The target is a sortase family protein, a transpeptidase that recognises the LPXTG sorting motif and, in bacteria, joins proteins carrying it to the cell surface. The chain used here may be one domain of the full protein.

Target sequence: MKIWLTSFSVFILIILGCQPPQSYAAESLTGSKPEFIKIPALSIRAEIAPFGLSNYEQIPPDGEKVFWYEDGVNPGGPGNAVIAGHFDDYVGPAVFYHLHELKTGDYIYIVTENDYILTYQVEDVETYKRAEAPVKSIFHGSGKSKLNLVTCSGYYSKKEKTHSHRTVVTAALKGKSYPYQPITEPPL

The site is a groove with mixed chemistry. Its floor is largely greasy and aromatic: Phe51, Leu53, Phe67, Trp68, Tyr69, Ala84 and, from a helix, Phe139. One rim is a loop holding Tyr56, Glu57, Ile59, Pro60 and Pro61. Another runs from His86 through Asp88 and Asp89 to Tyr90. Positive charge comes from Arg130, Arg166, Lys158 and Lys161.

The binder is a 66-residue minibinder with three helices. Helices 1 and 2 lie along the groove, and a loop leads from helix 2 into the short helix 3.

Starting binder: LREEYYEAQRQRVVAAFREAKAEVERLAREDTPESRQRRKDTVAGAFREWVVSFLSVDPEERERLR

Structure prediction before any mutation:
């Protein structure tokens, strides 16, 4: 009978393997999923629906909502958040029909799922021919928090099967506010 | 009808996103800076196709469907 102890020394190797997550958590906390957009200069108040890889099969035609590119940047986070909306639909002018009428200095408000209000100020309103729209800069920003609003514009081209132009509004994040505080009170 | 008008555009958009999703999954097998950038570009391309195809309404078809 041989009982050569199965001596299991206490393994303390674990103490150095437990690091806090080195994940993107801090950057995720700087941006939020949007729920509503308000553009007072255009009398726009619209629901924002996410659109992308998670739900592309269920998108209805809707001229009154706007659509957030959910696979991109969250509003309030670093980079360019993108929201698109119809210029027109089957019943006439849609939510972004007048988007080209925005001016530098106008305000855009995003209400987030966490009840933050993100305040953006328009810095650029451009209408591009379809082939000249700056796709790279619309979707891929330089790290500053910006919002791009996109719609079609111009005339409908039967040859191209789309509108001739794109209107792009670029706005910079100017502030974040809380309409009330369920957790902490804002400083003023 | 209105749904028939949008069905072709919807199918094009769905095909583009389905293709983009498959490509993203393929690229995710090798997690490199280049692979991450190509995944972002792939999904952005599908979203742009949606803007082109779905948000652009032919006025003649709209008038016919009224």
């Amino acid at each position: 009978m041989k009982i050569w102890l199965t001596s299991f020394s206490v393994f303390i190797l674990i103490i150095l393997g437990c690091q806090p997550p080195q994940s993107y958590a801090a950057e995720s906390l700087t941006g939020s999923k949007p729920e509503f957009i308000k553009i007072p200069a255009l009398s726009i108040r619209a629901e924002i629906a996410p659109f992308g890889l998670s739900n592309y099969e269920q998108i209805p035609p809707d001229g009154e909502k706007v659509f957030w590119y959910e696979d991109g940047v969250n509003p309030g986070g670093p980079g360019n958040a993108v929201i698109a909306g119809h210029f027109d639909d089957y019943v006439g002018p849609a939510v972004f029909y007048h988007l080209h009428e925005l001016k530098t200095g106008d305000y855009i408000y995003i209400v987030t799922e966490n009840d933050y209000i993100l305040t953006y100020q328009v810095e650029d309103v451009e209408t591009y021919k379809r082939a000249e729209a700056p796709v790279k800069s619309i979707f891929h920003g330089s790290g500053k928090s910006k919002l791009n609003l996109v719609t079609c514009s111009g005339y409908y081209s039967k040859k191209e099967k789309t509108h001739s132009h794109r209107t792009v509004v670029t706005a910079a994040l100017k502030g974040k506010s809380y309409p009330y505080q369920p957790i902490t009170e804002p400083p003023l | 009808l209105r749904e028939e008008y949008y069905e072709a555009q919807r199918q094009r958009v769905v095909a583009a996103f389905r293709e983009a999703k498959a490509e993203v999954e393929r690229l995710a097998r090798e997690d490199t800076p280049e692979s991450r950038q190509r995944r972002k570009d792939t999904v952005a391309g599908a979203f742009r196709e949606w803007v082109v195809s779905f948000l652009s309404v032919d006025p003649e078809e709209r008038e016919r469907l009224r």

Every structure and every verdict below is a computer prediction, and nothing has been measured at the bench. Each candidate is compared with the working design, meaning the best one so far. Try to answer each question before reading on.

Consider this statement: S56G would impair recognition of the target. True? Not true; predicted recognition stays about the same, and the working design is unchanged. Position 56 is in the loop after helix 2. The binder's Ser56 hydrogen-bonds to the target's Thr162 and His163, and Gly56 gives that up, only grazing Asp88 and His163. Meanwhile the neighbouring Phe54 and Leu55 gain backbone hydrogen bonds to His86, Phe87 and Asp88, which may offset the loss.

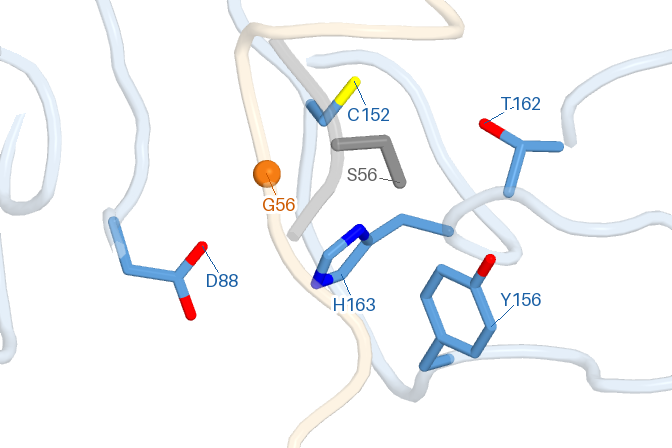
S56G in close-up, with the old side chain in gray, the new residue in orange and target residues Asp88, Thr162 and His163 in blue. Here and below, any dashes link polar atoms that lie close in one sampled model; the text counts only contacts that most of the models share.

When you have a moment, how does the W50F candidate compare with the working design in its affinity for the target? It is predicted to outperform it by a large margin, and it becomes the new working design. Position 50 is on helix 2, over the greasy floor. Both Trp50 and Phe50 lie against the target's Phe51 and Phe67, so the direct contacts hardly change. What changes is nearby: the binder's Val13 now meets Phe51, Phe47 reaches Trp68 and Leu55 reaches Phe67. A likely reason is size, with the smaller ring leaving its neighbours room to settle closer.

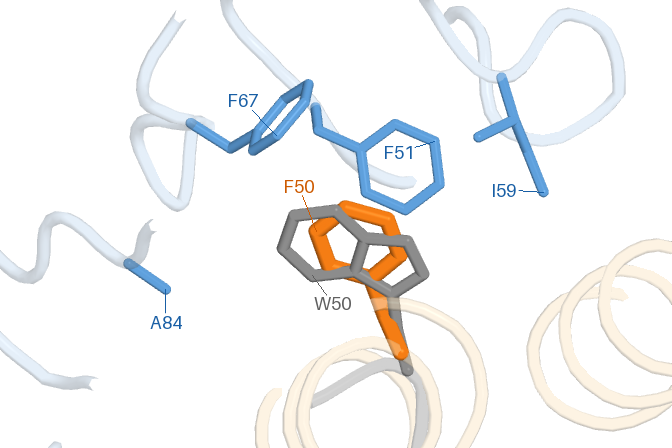
W50F in close-up, beside target residues Phe51, Ile59 and Phe67.

Predict the outcome of R66Q, at the binder's last residue, on complex formation with the target. Complex formation is predicted to be essentially unaffected, so the swap is not carried forward. Arg66 only brushes the target's Tyr90. Gln66 rests against that residue and its side chain hydrogen-bonds to the Tyr90 backbone. One extra polar contact at the very end of the chain is perhaps too marginal to count.

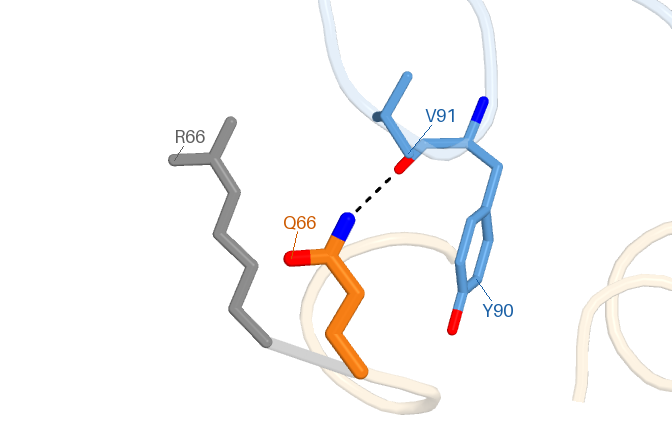
R66Q in close-up, beside target residues Tyr90 and Val91.

Is binding to the target enhanced by the V52S candidate? Yes, it is predicted to be enhanced, by a plain margin, and the swap joins the working design. Position 52 is near the end of helix 2. The backbone hydrogen bond from this position to the target's Thr162 is present before and after. Val52 also lies against Thr162, while Ser52 instead hydrogen-bonds to Arg166. The likely gain is in polarity: a small hydroxyl suits a charged arginine better than a greasy side chain does. A few contacts to Tyr90 elsewhere are lost, apparently at little cost.

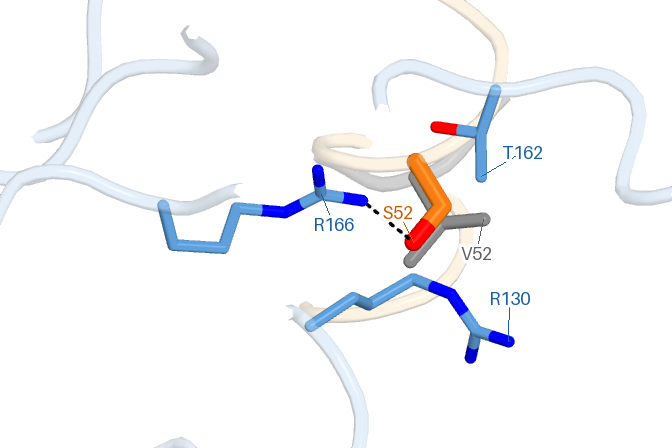
V52S in close-up, beside target residues Thr162 and Arg166.

Is the candidate carrying V43L, D58N and R66K together a stronger binder than the working design? No, it is predicted to be about equivalent, and the working design stays as it is. On helix 2, Leu43 keeps all of Val43's contacts, with the target's Leu53, Tyr69 and Asp71. In the loop, Asn58 still touches Tyr156 but loses Asp58's salt bridge with Lys158. At the chain's end, Lys66 grazes Tyr90 much as Arg66 does. The binder's Glu60 still pairs with Lys158, which may be why losing one negative charge there goes unnoticed, though three swaps at once could also hide opposing effects.

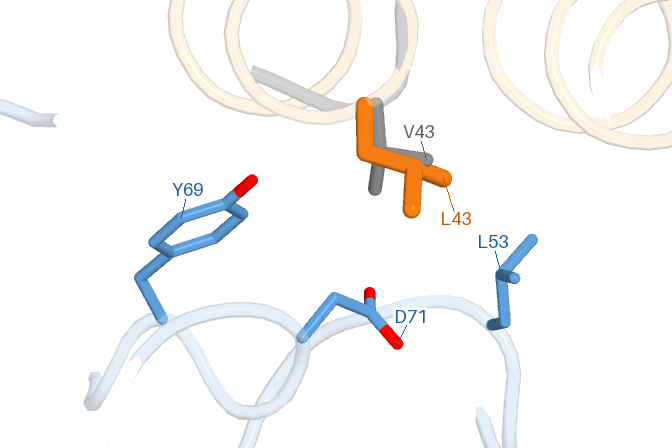
V43L in close-up, beside target residues Leu53, Tyr69 and Asp71.

Could R48Y cost the binder some of its grip on the target? No, the predicted grip stays about as before, and the swap is not adopted. Position 48 is on helix 2, facing the target's helix. Arg48 lies against Val135 and Phe139. Tyr48 keeps both and adds Arg166, through contact and a hydrogen bond. An aromatic ring with a hydroxyl looks well suited to this mixed spot, yet the added contacts do not translate into a predicted gain, and the model gives no clear reason.

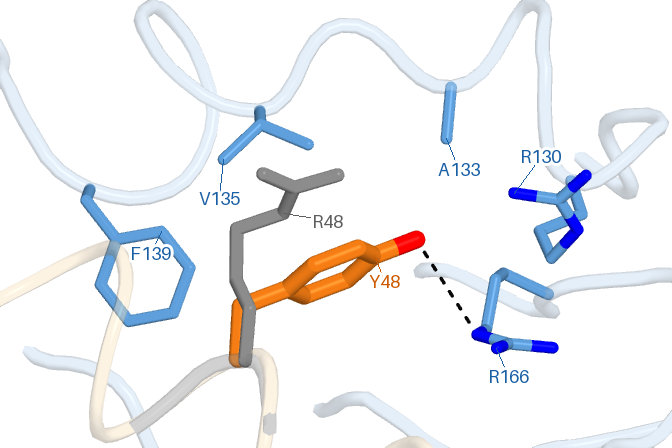
R48Y in close-up, beside target residues Val135, Phe139 and Arg166.

Consider this statement: K40R would impair recognition of the target. True? Not true; predicted recognition holds about steady, and Lys40 stays in the working design. This residue, on helix 2, grazes the target's Tyr69 and His140, and Arg40 does the same. The swap keeps the positive charge, so little change is unsurprising. Small shifts around Pro61 and Tyr90 come with it and seem not to matter.

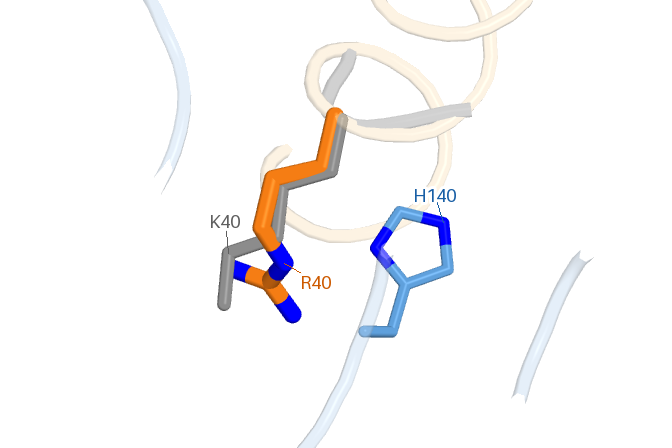
K40R in close-up, beside target residue His140.

When you have a moment, how does R66Q compare with the working design now that Phe50 and Ser52 are in place? It is predicted to match it closely, as it does on the earlier background, and again it is left out. Arg66 skims Tyr90 and Val91, and Gln66 makes a side-chain hydrogen bond to the Tyr90 backbone. The repeat supports the same inference: this end of the chain has little influence.

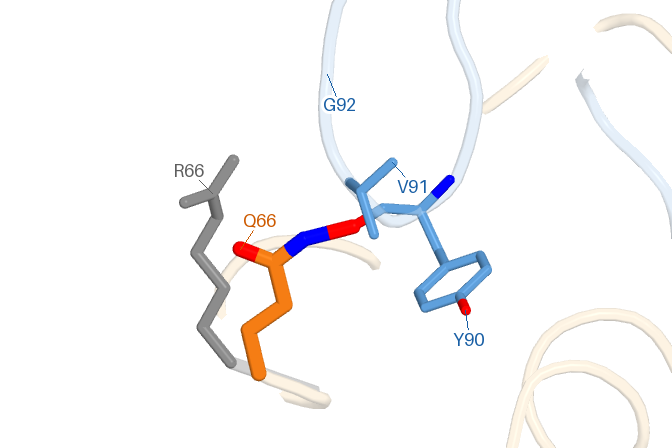
R66Q in close-up on the later background, beside target residues Tyr90, Val91 and Gly92.

Predict the outcome of F17V, F47I and D58M, made together, on complex formation with the target. Complex formation is predicted to be strongly disfavoured, and the working design stands. Phe17, on helix 1, covers the target's Phe51, Gly52, Leu53 and Tyr56. Phe47, on helix 2, touches Phe51, Trp68, Tyr69, Ala84 and Phe139. Asp58 pairs with Lys158. With all three replaced, the model cannot settle on a reliable placement, so the new contacts can't be read. Two aromatic rings and a charge go at once, and this candidate can't say which loss matters most.

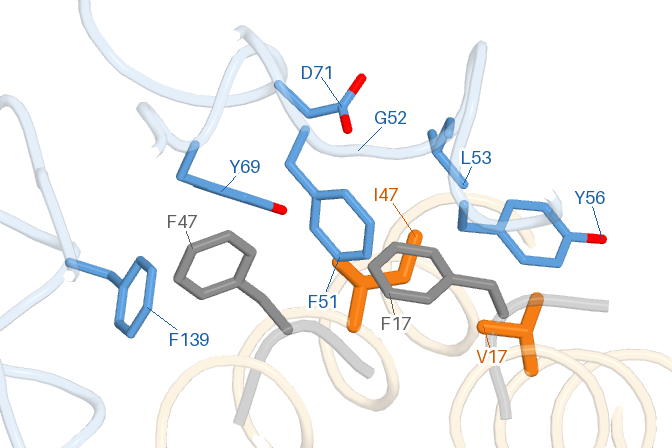
F17V and F47I in close-up, beside target residues including Phe51, Leu53, Tyr56, Tyr69 and Phe139.

Is binding to the target enhanced by the R10E candidate? No, it is predicted to be essentially unaltered, and Arg10 is kept. Position 10 is on helix 1, near the target's Glu57 and Ile59. Arg10 only grazes them, while Glu10 rests against Ile59. Reversing the charge beside Glu57 might be expected to hurt, but contact here is slight, which probably limits the effect.

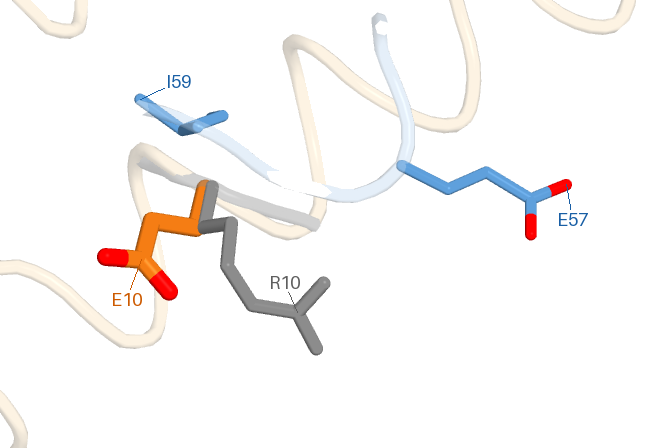
R10E in close-up, beside target residues Glu57 and Ile59.

Is the F47I candidate a stronger binder than the working design? No, it is predicted to be far weaker, and Phe47 stays. This is a single swap, so the loss belongs to position 47. Phe47 touches Phe51, Trp68, Tyr69, Ala84 and Phe139 on the target; Ile47 keeps only Tyr69 and Phe139. Isoleucine is greasy too, so the likely shortfall is the size and flat shape of the aromatic ring. Nearby, Val13 loses Phe51 and Asp41 loses its hydrogen bond to His140.

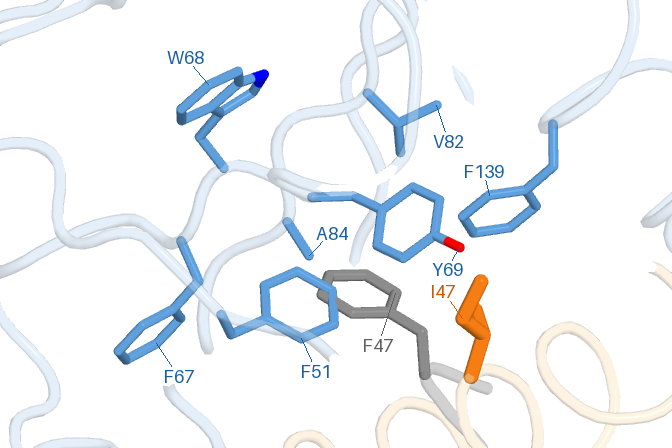
F47I in close-up, beside target residues Phe51, Trp68, Tyr69, Ala84 and Phe139.

Could V14G cost the binder some of its grip on the target? No, the predicted grip stays about as before, and Val14 remains in the working design. Val14, on helix 1, lies against the target's Tyr56 and Glu57. Gly14 merely grazes Tyr56, and the binder's Arg18 loses its salt bridge with Glu57 as well. On contacts alone a loss would be expected, so they do not explain this result.

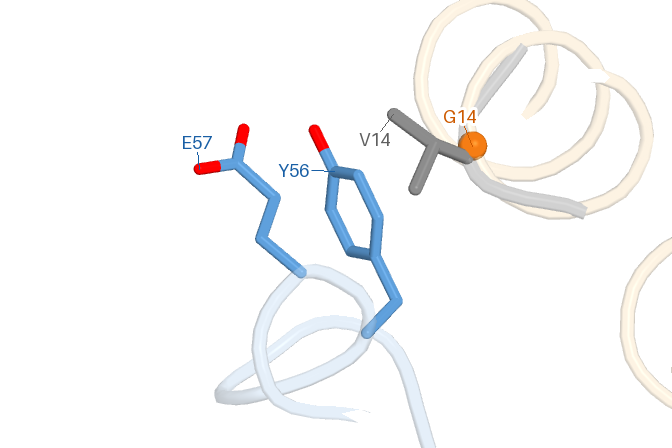
V14G in close-up, beside target residues Tyr56 and Glu57.

Consider this statement: Y6D, R18L and F54G, made together, would impair recognition of the target. True? Not true; predicted recognition is about the same, and none of the three is carried forward. On helix 1, Tyr6 lies against Pro61 and His86, whereas Asp6 hydrogen-bonds to Tyr90. Leu18 keeps Arg18's contact with Tyr56 but not the salt bridge with Glu57. At the end of helix 2, Phe54 covers Ile59, Pro60 and Pro61, and Gly54 almost entirely uncovers them. The contacts again suggest a cost that the prediction does not show, and the separate effects can't be told apart.

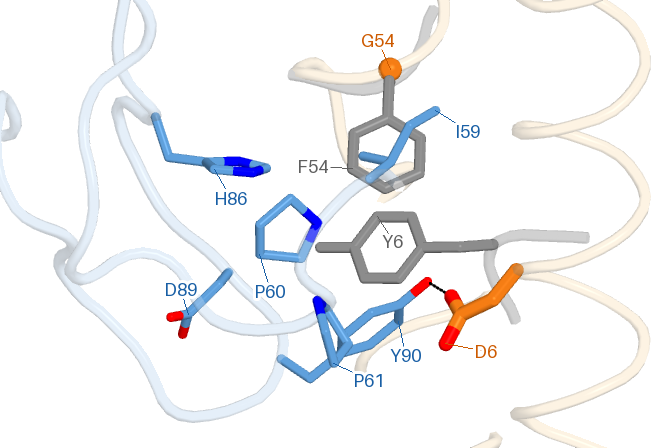
Y6D and F54G in close-up, beside target residues Ile59, Pro60, Pro61, His86 and Tyr90.

When you have a moment, how does the candidate with A8E, R48Y and S56G compare with the working design? It is predicted to outperform it by a plain margin, and all three swaps are carried forward. Ala8, on helix 1, has no steady partner on the target, while Glu8 forms a salt bridge with Lys161. Tyr48 again adds Arg166 to Val135 and Phe139. Gly56 again gives up the hydrogen bonds to Thr162 and His163. R48Y and S56G each look neutral when tried singly, so the new pairing of opposite charges at Glu8 may contribute, but A8E is never tested alone and the gain belongs to the trio.

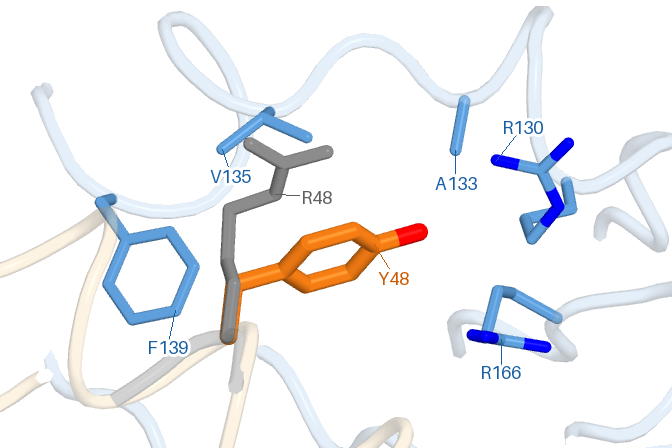
R48Y in close-up within the triple swap, beside target residues Val135, Phe139 and Arg166.

Predict the outcome of L1D, V14P and F50V, made together, on complex formation with the target. Complex formation is predicted to be strongly disfavoured, and the working design is kept. Leu1 touches Pro61, Asp89 and Val91, and Asp1 has no steady contact. Pro14 keeps Tyr56 but loses Glu57. Val50 keeps Phe51 but loses Ile59 and Phe67. The salt bridge between Glu8 and Lys161 goes too. Proline fits poorly inside a helix, which may be part of the trouble, but the three swaps can't be separated.

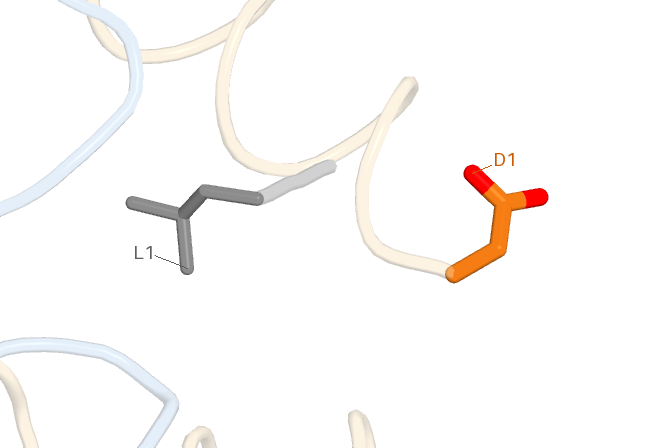
L1D in close-up, with the old binder laid onto the new pose and no target residue near enough to be drawn.

The overall best is therefore the design carrying A8E, R48Y, W50F, V52S and S56G, predicted to bind far better than the starting binder.

Final binder: LREEYYEEQRQRVVAAFREAKAEVERLAREDTPESRQRRKDTVAGAFYEFVSSFLGVDPEERERLR

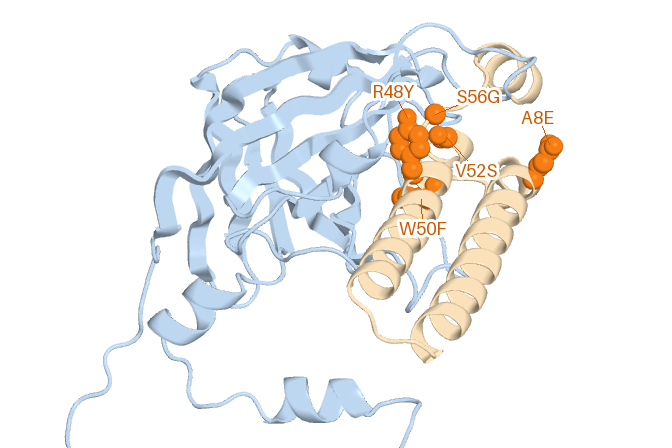
The whole final complex, with the target in pale blue, the binder in pale orange and the side chains that differ from the start as orange spheres.

What does this target want from a binder? Above all, the predictions favor aromatic side chains from helix 2 on the greasy floor. Position 47 calls for phenylalanine, since isoleucine alone brings a large predicted loss. Position 50 favors phenylalanine over tryptophan; valine there appears only in a failing trio, so its own cost is unknown. Phe17 covers the floor's edge, but its importance is likewise untested alone.

Around Arg166, the predictions favor small or aromatic groups that carry a hydroxyl. Serine at 52 helps by itself, while tyrosine at 48 is neutral alone and part of a trio that helps. Glutamate at 8, facing Lys161, is promising on the same shared evidence. Glycine at 56 is tolerated.

Other positions look forgiving. Swaps at 10, 40 and 66 change little, and the salt bridge from Arg18 to Glu57 is lost twice without a predicted penalty. Val14 can become glycine, though proline there is best avoided until it is tested alone. Tyr6 and Phe54 are replaced only together, so their tolerance is less certain. The predictions favor protecting the aromatic core first, then adding polar or charged partners where the target offers a clear match.